Designing a minibinder against a Luteolibacter protein

The target is the DUF6799 domain-containing protein from Luteolibacter.

Target sequence: MKTTSIALAILPLLTANVMARPFDSIQPTRSGGLSSTSRITTTDRLMKMDDRVVIVRQGRAIPMTAETTLTNGSRVSLDGTLISQSGSRQKLPDCTVLGPDGGRVPDHASRVVMIDGQMMVMRDGATRRMEMSTSLGSGRTVTQDGYLIEGSRKREIPEGAIFTIGSSAR

Starting binder: SEEDKKEMEELKKQMEEALDKIAKAPKKSDERLEAVEEFFRTQDKFLKAIEEKGLSGYMLDAVILESKFNKILSQ

Computed backbone of the complex, before any changes:
């Protein structure tokens, strides 16, 4: 157990940990489990880092290796350009974070969160059970029984999913 | 500044501790909800500090911690 207590001491510094774990040696196929084979999932986030994009999923940052289509129809290129359905292009500022619907996240505004099978509303520093459907703006609604409604689509909200209230695309 | 970095590392540690409490608390318990509130309250402070102090380098930490939150809840 090298990282042990050595916490450091051992001298740490051996950089070895850094050198011995190049980004490519991580097990990307494992992180690509069920949800990564085709589309961005409800709990994924995309983050622009310099001239690249990472997907943050299951507590890990992995490189985005193919253009990703968001649920709002926009696409994100490998170099971090947001391409609308109309073809309009916007280079994302560095450190921009997008949710799967194209909204900017994380946000410290009011939110809804799925916790242990119960939709909760977090507003004004308080957390309460969702007693009625909550509009997220832009024609999106979360039902108290845990469904996201977007136009004619209805999708089950997974545990731990977070949605910002009041954004058009967040 | 060195004081800002120390503040950010402390907030990050507090979020990590809250995540551990969430993972250990029984599902559907008040204890778990309290830990969830602690996590998000700390996240709000963290994000506010990033925004106010221009600490964009900490944004990846914020996103990873959020991702760990939903991983814990999905288990």
């Amino acid at each position: 157990m090298k990282t042990t207590s050595i916490a450091l001491a051992i001298l740490p510094l051996l950089t070895a940990n850094v050198m011995a774990r190049p980004f490519d040696s991580i097990q990307p196929t494992r992180s690509g489990g069920l949800s990564s084979t085709s589309r961005i999932t409800t709990t994924d986030r995309l983050m622009k880092m310099d001239d690249r994009v990472v997907i943050v999923r299951q507590g890990r940052a992995i490189p985005m290796t193919a253009e990703t289509t968001l649920t709002n129809g926009s696409r994100v290129s490998l170099d971090g350009t947001l391409i609308s359905q109309s073809g309009s292009r916007q280079k994302l500022p560095d450190c921009t974070v997008l949710g799967p619907d194209g909204g900017r996240v994380p946000d410290h505004a009011s939110r809804v969160v799925m916790i242990d099978g119960q939709m909760m509303v977090m507003r004004d520093g308080a957390t309460r059970r969702m007693e009625m459907s909550t509009s997220l703006g832009s024609g999106r609604t979360v039902t108290q029984d845990g469904y996201l409604i977007e136009g004619s689509r209805k999708r089950e909200i997974p545990e731990g999913a977070i949605f910002t209230i009041g954004s058009s695309a967040r | 500044s060195e004081e800002d970095k120390k503040e950010m590392e402390e907030l990050k540690k507090q979020m990590e501790e809250a995540l551990d409490k969430i993972a250990k608390a029984p599902k559907k318990s008040d204890e778990r909800l309290e830990a969830v509130e602690e996590f998000f309250r700390t996240q709000d402070k963290f994000l506010k500090a990033i925004e106010e102090k221009g600490l964009s380098g900490y944004m990846l930490d914020a996103v990873i911690l959020e991702s760990k939150f939903n991983k814990i809840l999905s288990q």

All structures and binding outcomes here are computed predictions, not measurements.

Problem: In the starting binder, our first reference, Ser67 on helix 3 hydrogen-bonds to the backbone of target Gln58 and Gly59, and its neighbor Lys68 grazes Gly59. What do the replacements Ser67Thr and Lys68Asp do?

Solution: The mutant is expected to be a weaker binder and is dropped. It cannot be placed reliably on the target, so the cause is uncertain, though threonine's extra methyl group might disturb the hydrogen bonds.

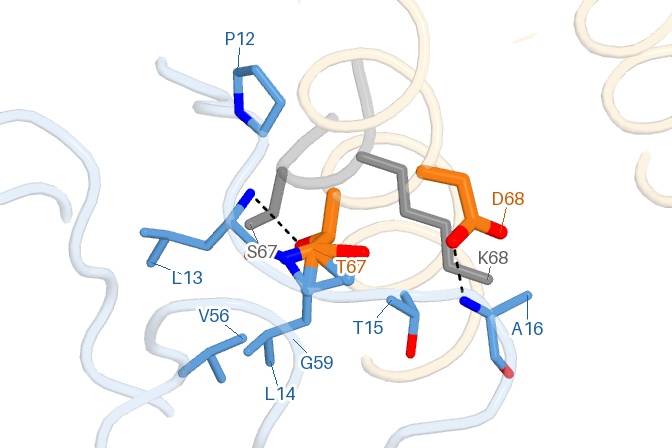
Ser67Thr and Lys68Asp, with old side chains gray, new ones orange and target residues, including Val56 and Gly59, blue. These views use one predicted model apiece and draw its polar contacts as dashes; the discussion ignores those that don't recur across predictions.

Problem: Binder loop residue Lys27 touches target Asp116, Asp44 on helix 2 forms a salt bridge with target Arg111, and Leu73 on helix 3 meets target Ile115, Glu159 and Gly160. How do Lys27Arg, Asp44Asn and Leu73Tyr fare?

Solution: This mutant is inferior by the score, so the reference stays. Its modelled placement is too uncertain to interpret, but neutralizing the aspartate or enlarging the leucine could be responsible.

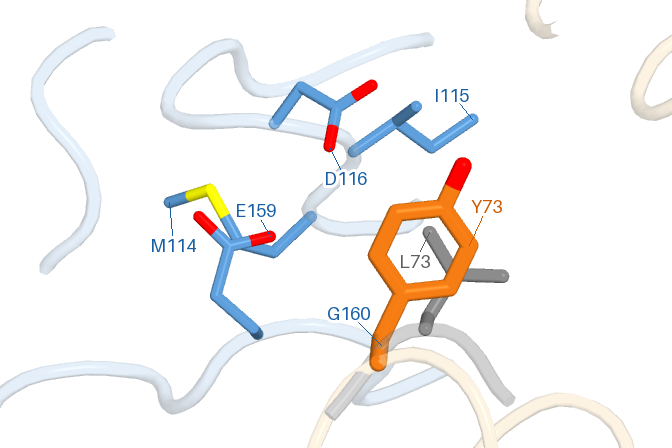
Leu73Tyr beside target Ile115, Glu159 and Gly160.

Problem: Binder Lys48 on helix 2 grazes target His108, while on helix 3 Lys68 brushes target Gly59 and Lys71 rests against target Gln58. What follows from Lys48Arg, Lys68Gln and Lys71His?

Solution: The result is expected to be a stronger binder and becomes the reference. Gln68 sits more fully against Gly59, while Arg48 and His71 keep the old contacts. Neutral side chains may suit this target loop, although no replacement can be credited alone.

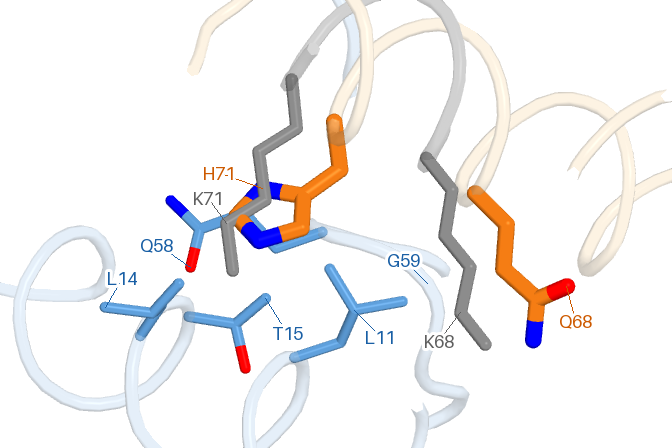
Lys71His and Lys68Gln with target Gln58 and Gly59.

Problem: On binder helix 3, Ser56 touches target Cys95, Val63 lies among target Arg45, Val56, Val97 and Pro106, and His71 meets target Gln58. What happens with Ser56Lys, Val63Leu and His71Asp?

Solution: By the score the mutant is inferior, and it is discarded. Lys56 keeps its contact, Leu63 trades Arg45 and Pro106 for target Met47, and Asp71 scarcely reaches Gln58. Binder Asp44 also loses its salt bridge to target Arg111. Any of these losses might contribute.

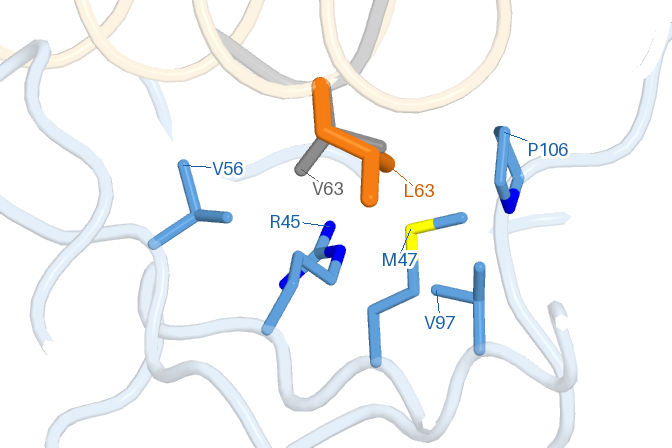
Val63Leu near target Arg45, Met47, Val56 and Val97, with the old binder laid onto the new pose.

Problem: Binder Glu51 on helix 2 hydrogen-bonds to target His108. On helix 3, Asp61 has no lasting target contact and Asn70 touches target Thr43 and Gly160. How do Glu51Lys, Asp61Asn and Asn70Ser compare?

Solution: The combination is superior by the score and is carried forward. Lys51 forms a salt bridge with target Asp107, and Ser70 adds a hydrogen bond to the Gly160 backbone. Either bond could help, as could the reduced negative charge.

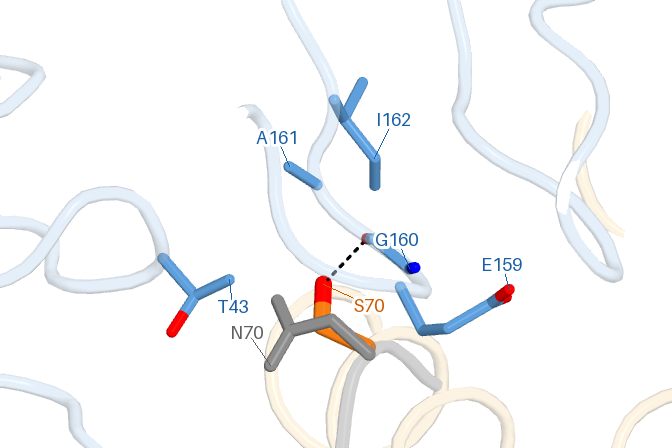
Asn70Ser with target Thr43 and Gly160.

Problem: Binder Met59 on helix 3 lies against the hydrophobic target residues Met47 and Val97. What does Met59Lys do?

Solution: This mutant is expected to be a stronger binder and takes over as the reference. The binder shifts, and Lys59 touches Met47, hydrogen-bonds to the backbone of target Cys95 and forms a salt bridge with target Asp107. Lysine probably fits because its carbon chain preserves some hydrophobic contact while its charged tip reaches polar partners.

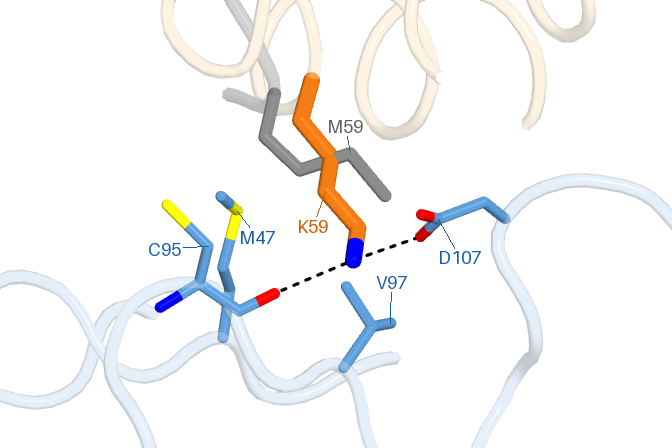
Met59Lys among target Met47, Cys95, Val97 and Asp107.

Problem: Binder Glu37 on helix 2 leans on target Thr127. What comes of reversing its charge with Glu37Lys?

Solution: The score rates the mutant superior, and Lys37 is kept. It still touches Thr127, while binder Ile64 gains contact with target Val56. The local contacts do not explain the gain.

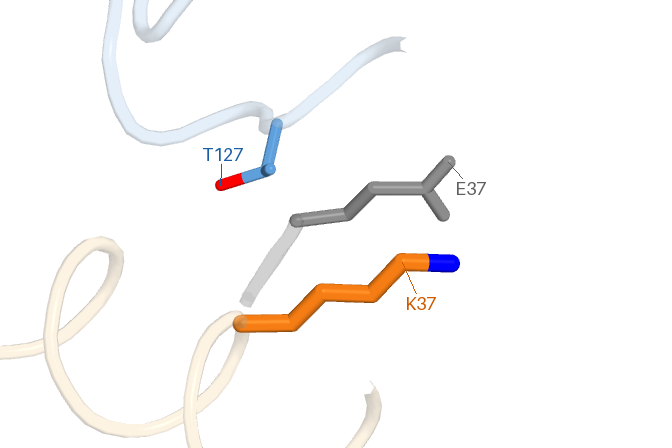
Glu37Lys beside target Thr127.

Problem: Binder Val63 now contacts target Arg45, Val56 and Val97. Does Val63Ile change the prediction?

Solution: The two designs are about level by the score, so valine stays. Isoleucine touches the same residues, suggesting that its extra carbon finds nothing useful.

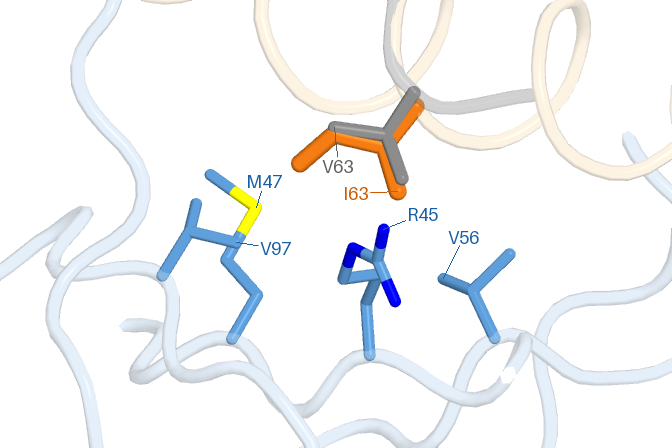
Val63Ile among target Arg45, Val56 and Val97.

Problem: Binder Lys12 on helix 1 makes no persistent contact with the target. What is the effect of Lys12Met?

Solution: Predicted binding is essentially unchanged, and the reference stands. Methionine finds no regular partner either, which probably explains the indifference.

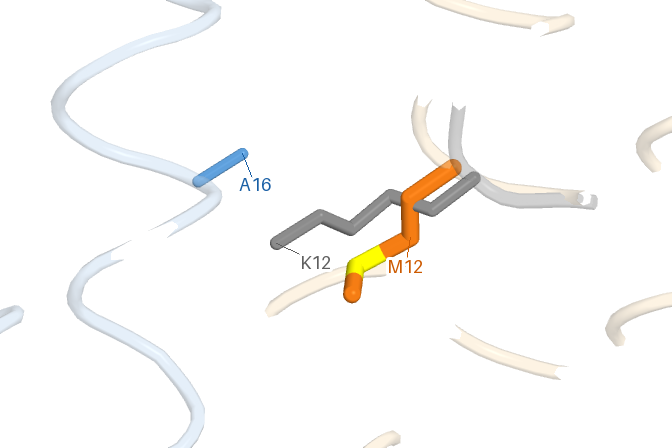
Lys12Met with target Ala16.

Problem: Binder Gln43 on helix 2 skims target Arg111, binder Lys59 pairs with target Asp107, and binder Leu73 touches target Ile115 and Gly160. How do Gln43Phe, Lys59Met and Leu73Met fare?

Solution: The mutant is expected to be a much weaker binder and is rejected. Phe43 lies against Arg111, Met73 adds target Glu159, and Met59 returns to target Met47 and Val97 without the salt bridge. Undoing the favorable lysine likely explains part of the loss.

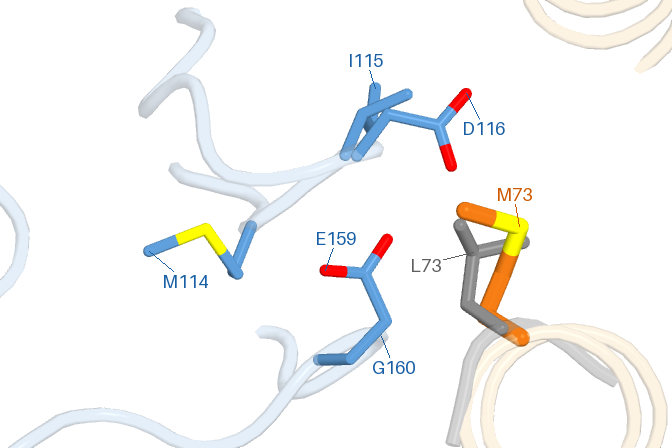
Leu73Met near target Ile115, Glu159 and Gly160.

Problem: Binder Lys27 grazes target Asp116, Leu47 on helix 2 touches target His108, and Glu66 on helix 3 forms a salt bridge with target Arg111. What do Lys27Glu, Leu47Ile and Glu66Tyr bring?

Solution: The mutant is far inferior by the score, and nothing is kept. Glu27 still grazes Asp116, Ile47 adds target Asp107, and Tyr66 hydrogen-bonds to Arg111. Losing the charge pair is a plausible cause, and placing glutamate near Asp116 may add repulsion.

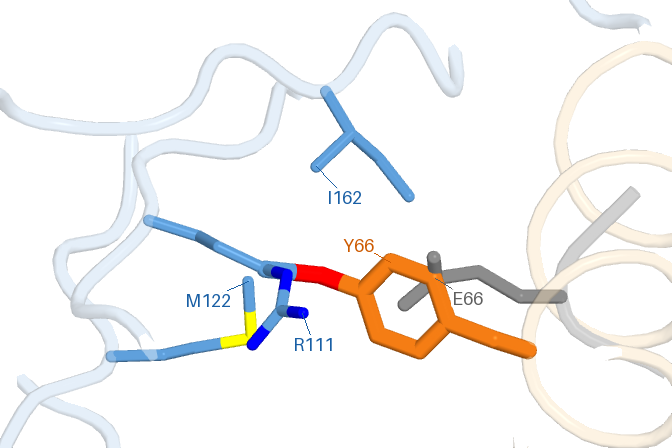
Glu66Tyr with target Arg111, Met122 and Ile162.

Problem: Binder Asp20 on helix 1 touches target Ile6, loop residue Lys28 rests on target Asp116 and makes a backbone hydrogen bond to it, and binder Lys59 pairs with target Asp107. What about Asp20Glu, Lys28Gly and Lys59Met?

Solution: A weaker binder is expected, so the reference holds. Glu20 only brushes target Leu8, Gly28 retains just the hydrogen bond, and Met59 gives up the salt bridge. This again fits a preference for Lys59, though the other replacements may contribute.

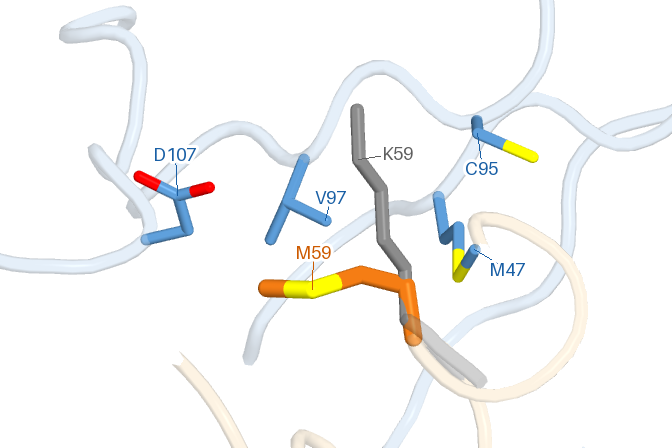
Lys59Met among target Met47, Cys95, Val97 and Asp107.

Problem: Binder Glu16 on helix 1 lacks a stable target contact, and binder Val63 meets target Arg45, Val56 and Val97. What results from Glu16Ala and Val63Leu?

Solution: The mutant is superior by the score and becomes the reference. Leu63 exchanges Arg45 for target Met47, and the pose shifts. Binder Phe40 reaches target Ile162, binder Leu60 reaches target Ala61, and binder Asp44 hydrogen-bonds to the backbone of target Gly125. Leucine may suit this hydrophobic patch, but it also appeared in an inferior mutant, so its surroundings or Ala16 may matter.

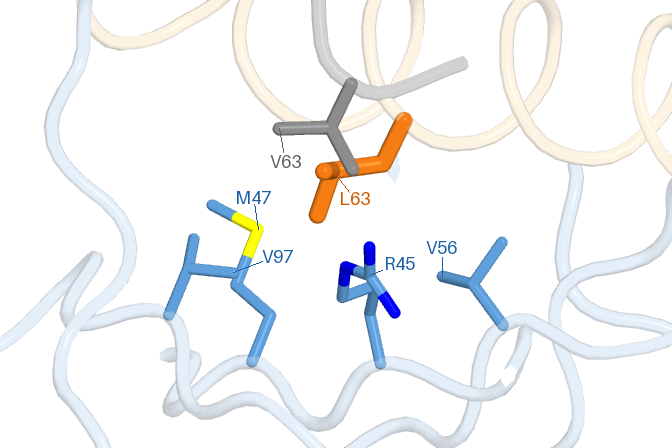
Val63Leu among target Arg45, Met47, Val56 and Val97.

Problem: Binder Ser67 still hydrogen-bonds to the backbone of target Gln58 and Gly59. How does Ser67Val compare?

Solution: It is expected to be a much weaker binder, and serine stays. Valine touches the target from Val56 through Gly59 but has no hydroxyl for those bonds. Binder Asp44 and Lys59 also lose hydrogen bonds to the target backbone. Broader contact apparently cannot replace a precise polar fit.

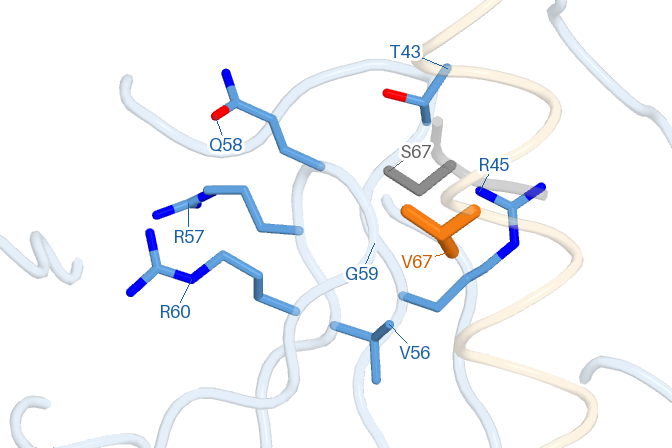
Ser67Val beside target Val56, Arg57, Gln58 and Gly59.

Problem: Lys27 in the binder's loop makes only glancing contact with target Asp116. What does Lys27Val do?

Solution: The mutant is roughly equal by the score and is not adopted. Valine sits more closely against Asp116, but a nonpolar group probably gains little beside a charged one.

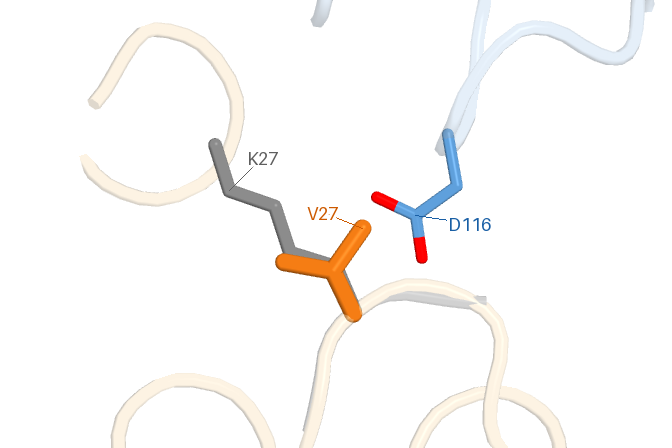
Lys27Val beside target Asp116.

The best design carries Glu16Ala, Glu37Lys, Lys48Arg, Glu51Lys, Met59Lys, Asp61Asn, Val63Leu, Lys68Gln, Asn70Ser and Lys71His. Its interface is modelled with confidence, and it is expected to be a much stronger binder than the start.

Final binder: SEEDKKEMEELKKQMAEALDKIAKAPKKSDERLEAVKEFFRTQDKFLRAIKEKGLSGYKLNALILESQFSHILSQ

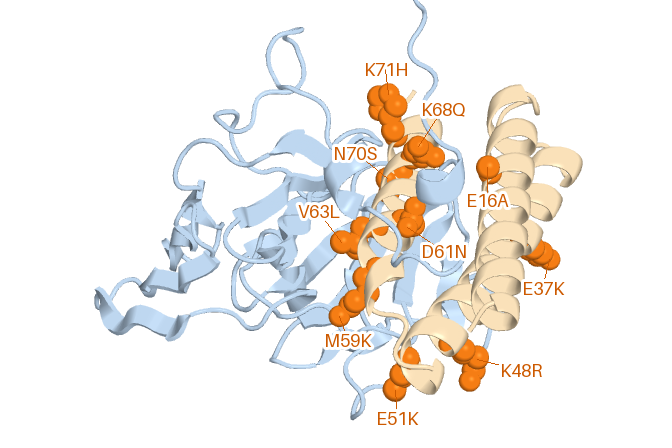
The final complex, with the target pale blue, the binder pale orange and side chains that differ from the start as orange spheres.

The predictions favor an interface carried by binder helices 2 and 3, with hydrophobic side chains covering two patches. Binder Val36, Phe40, Phe69 and Leu73 cover the surface around target Val113, Ile115, Met122 and Ile162, while binder Leu60 and Leu63 cover target Met47, Met49, Val56 and Val97.

The clearest preferences, each supported by a lone replacement, are a small hydroxyl-bearing serine at binder position 67 for the target backbone, lysine at 59 for target Cys95 and Asp107, and lysine over glutamate at 37. Evidence from combined replacements is less direct. It favors acidic binder residues at 44 and 66, facing target His108 and Arg111, and polar Gln68, Ser70 and His71 on the binder beside target Gly59, Gly160 and Gln58.

The predictions argue against valine at binder position 67 and methionine at 59 and, more tentatively, against removing the charge at 44 or 66. They also suggest that extra contact is seldom worth the loss of a well-placed hydrogen bond or salt bridge.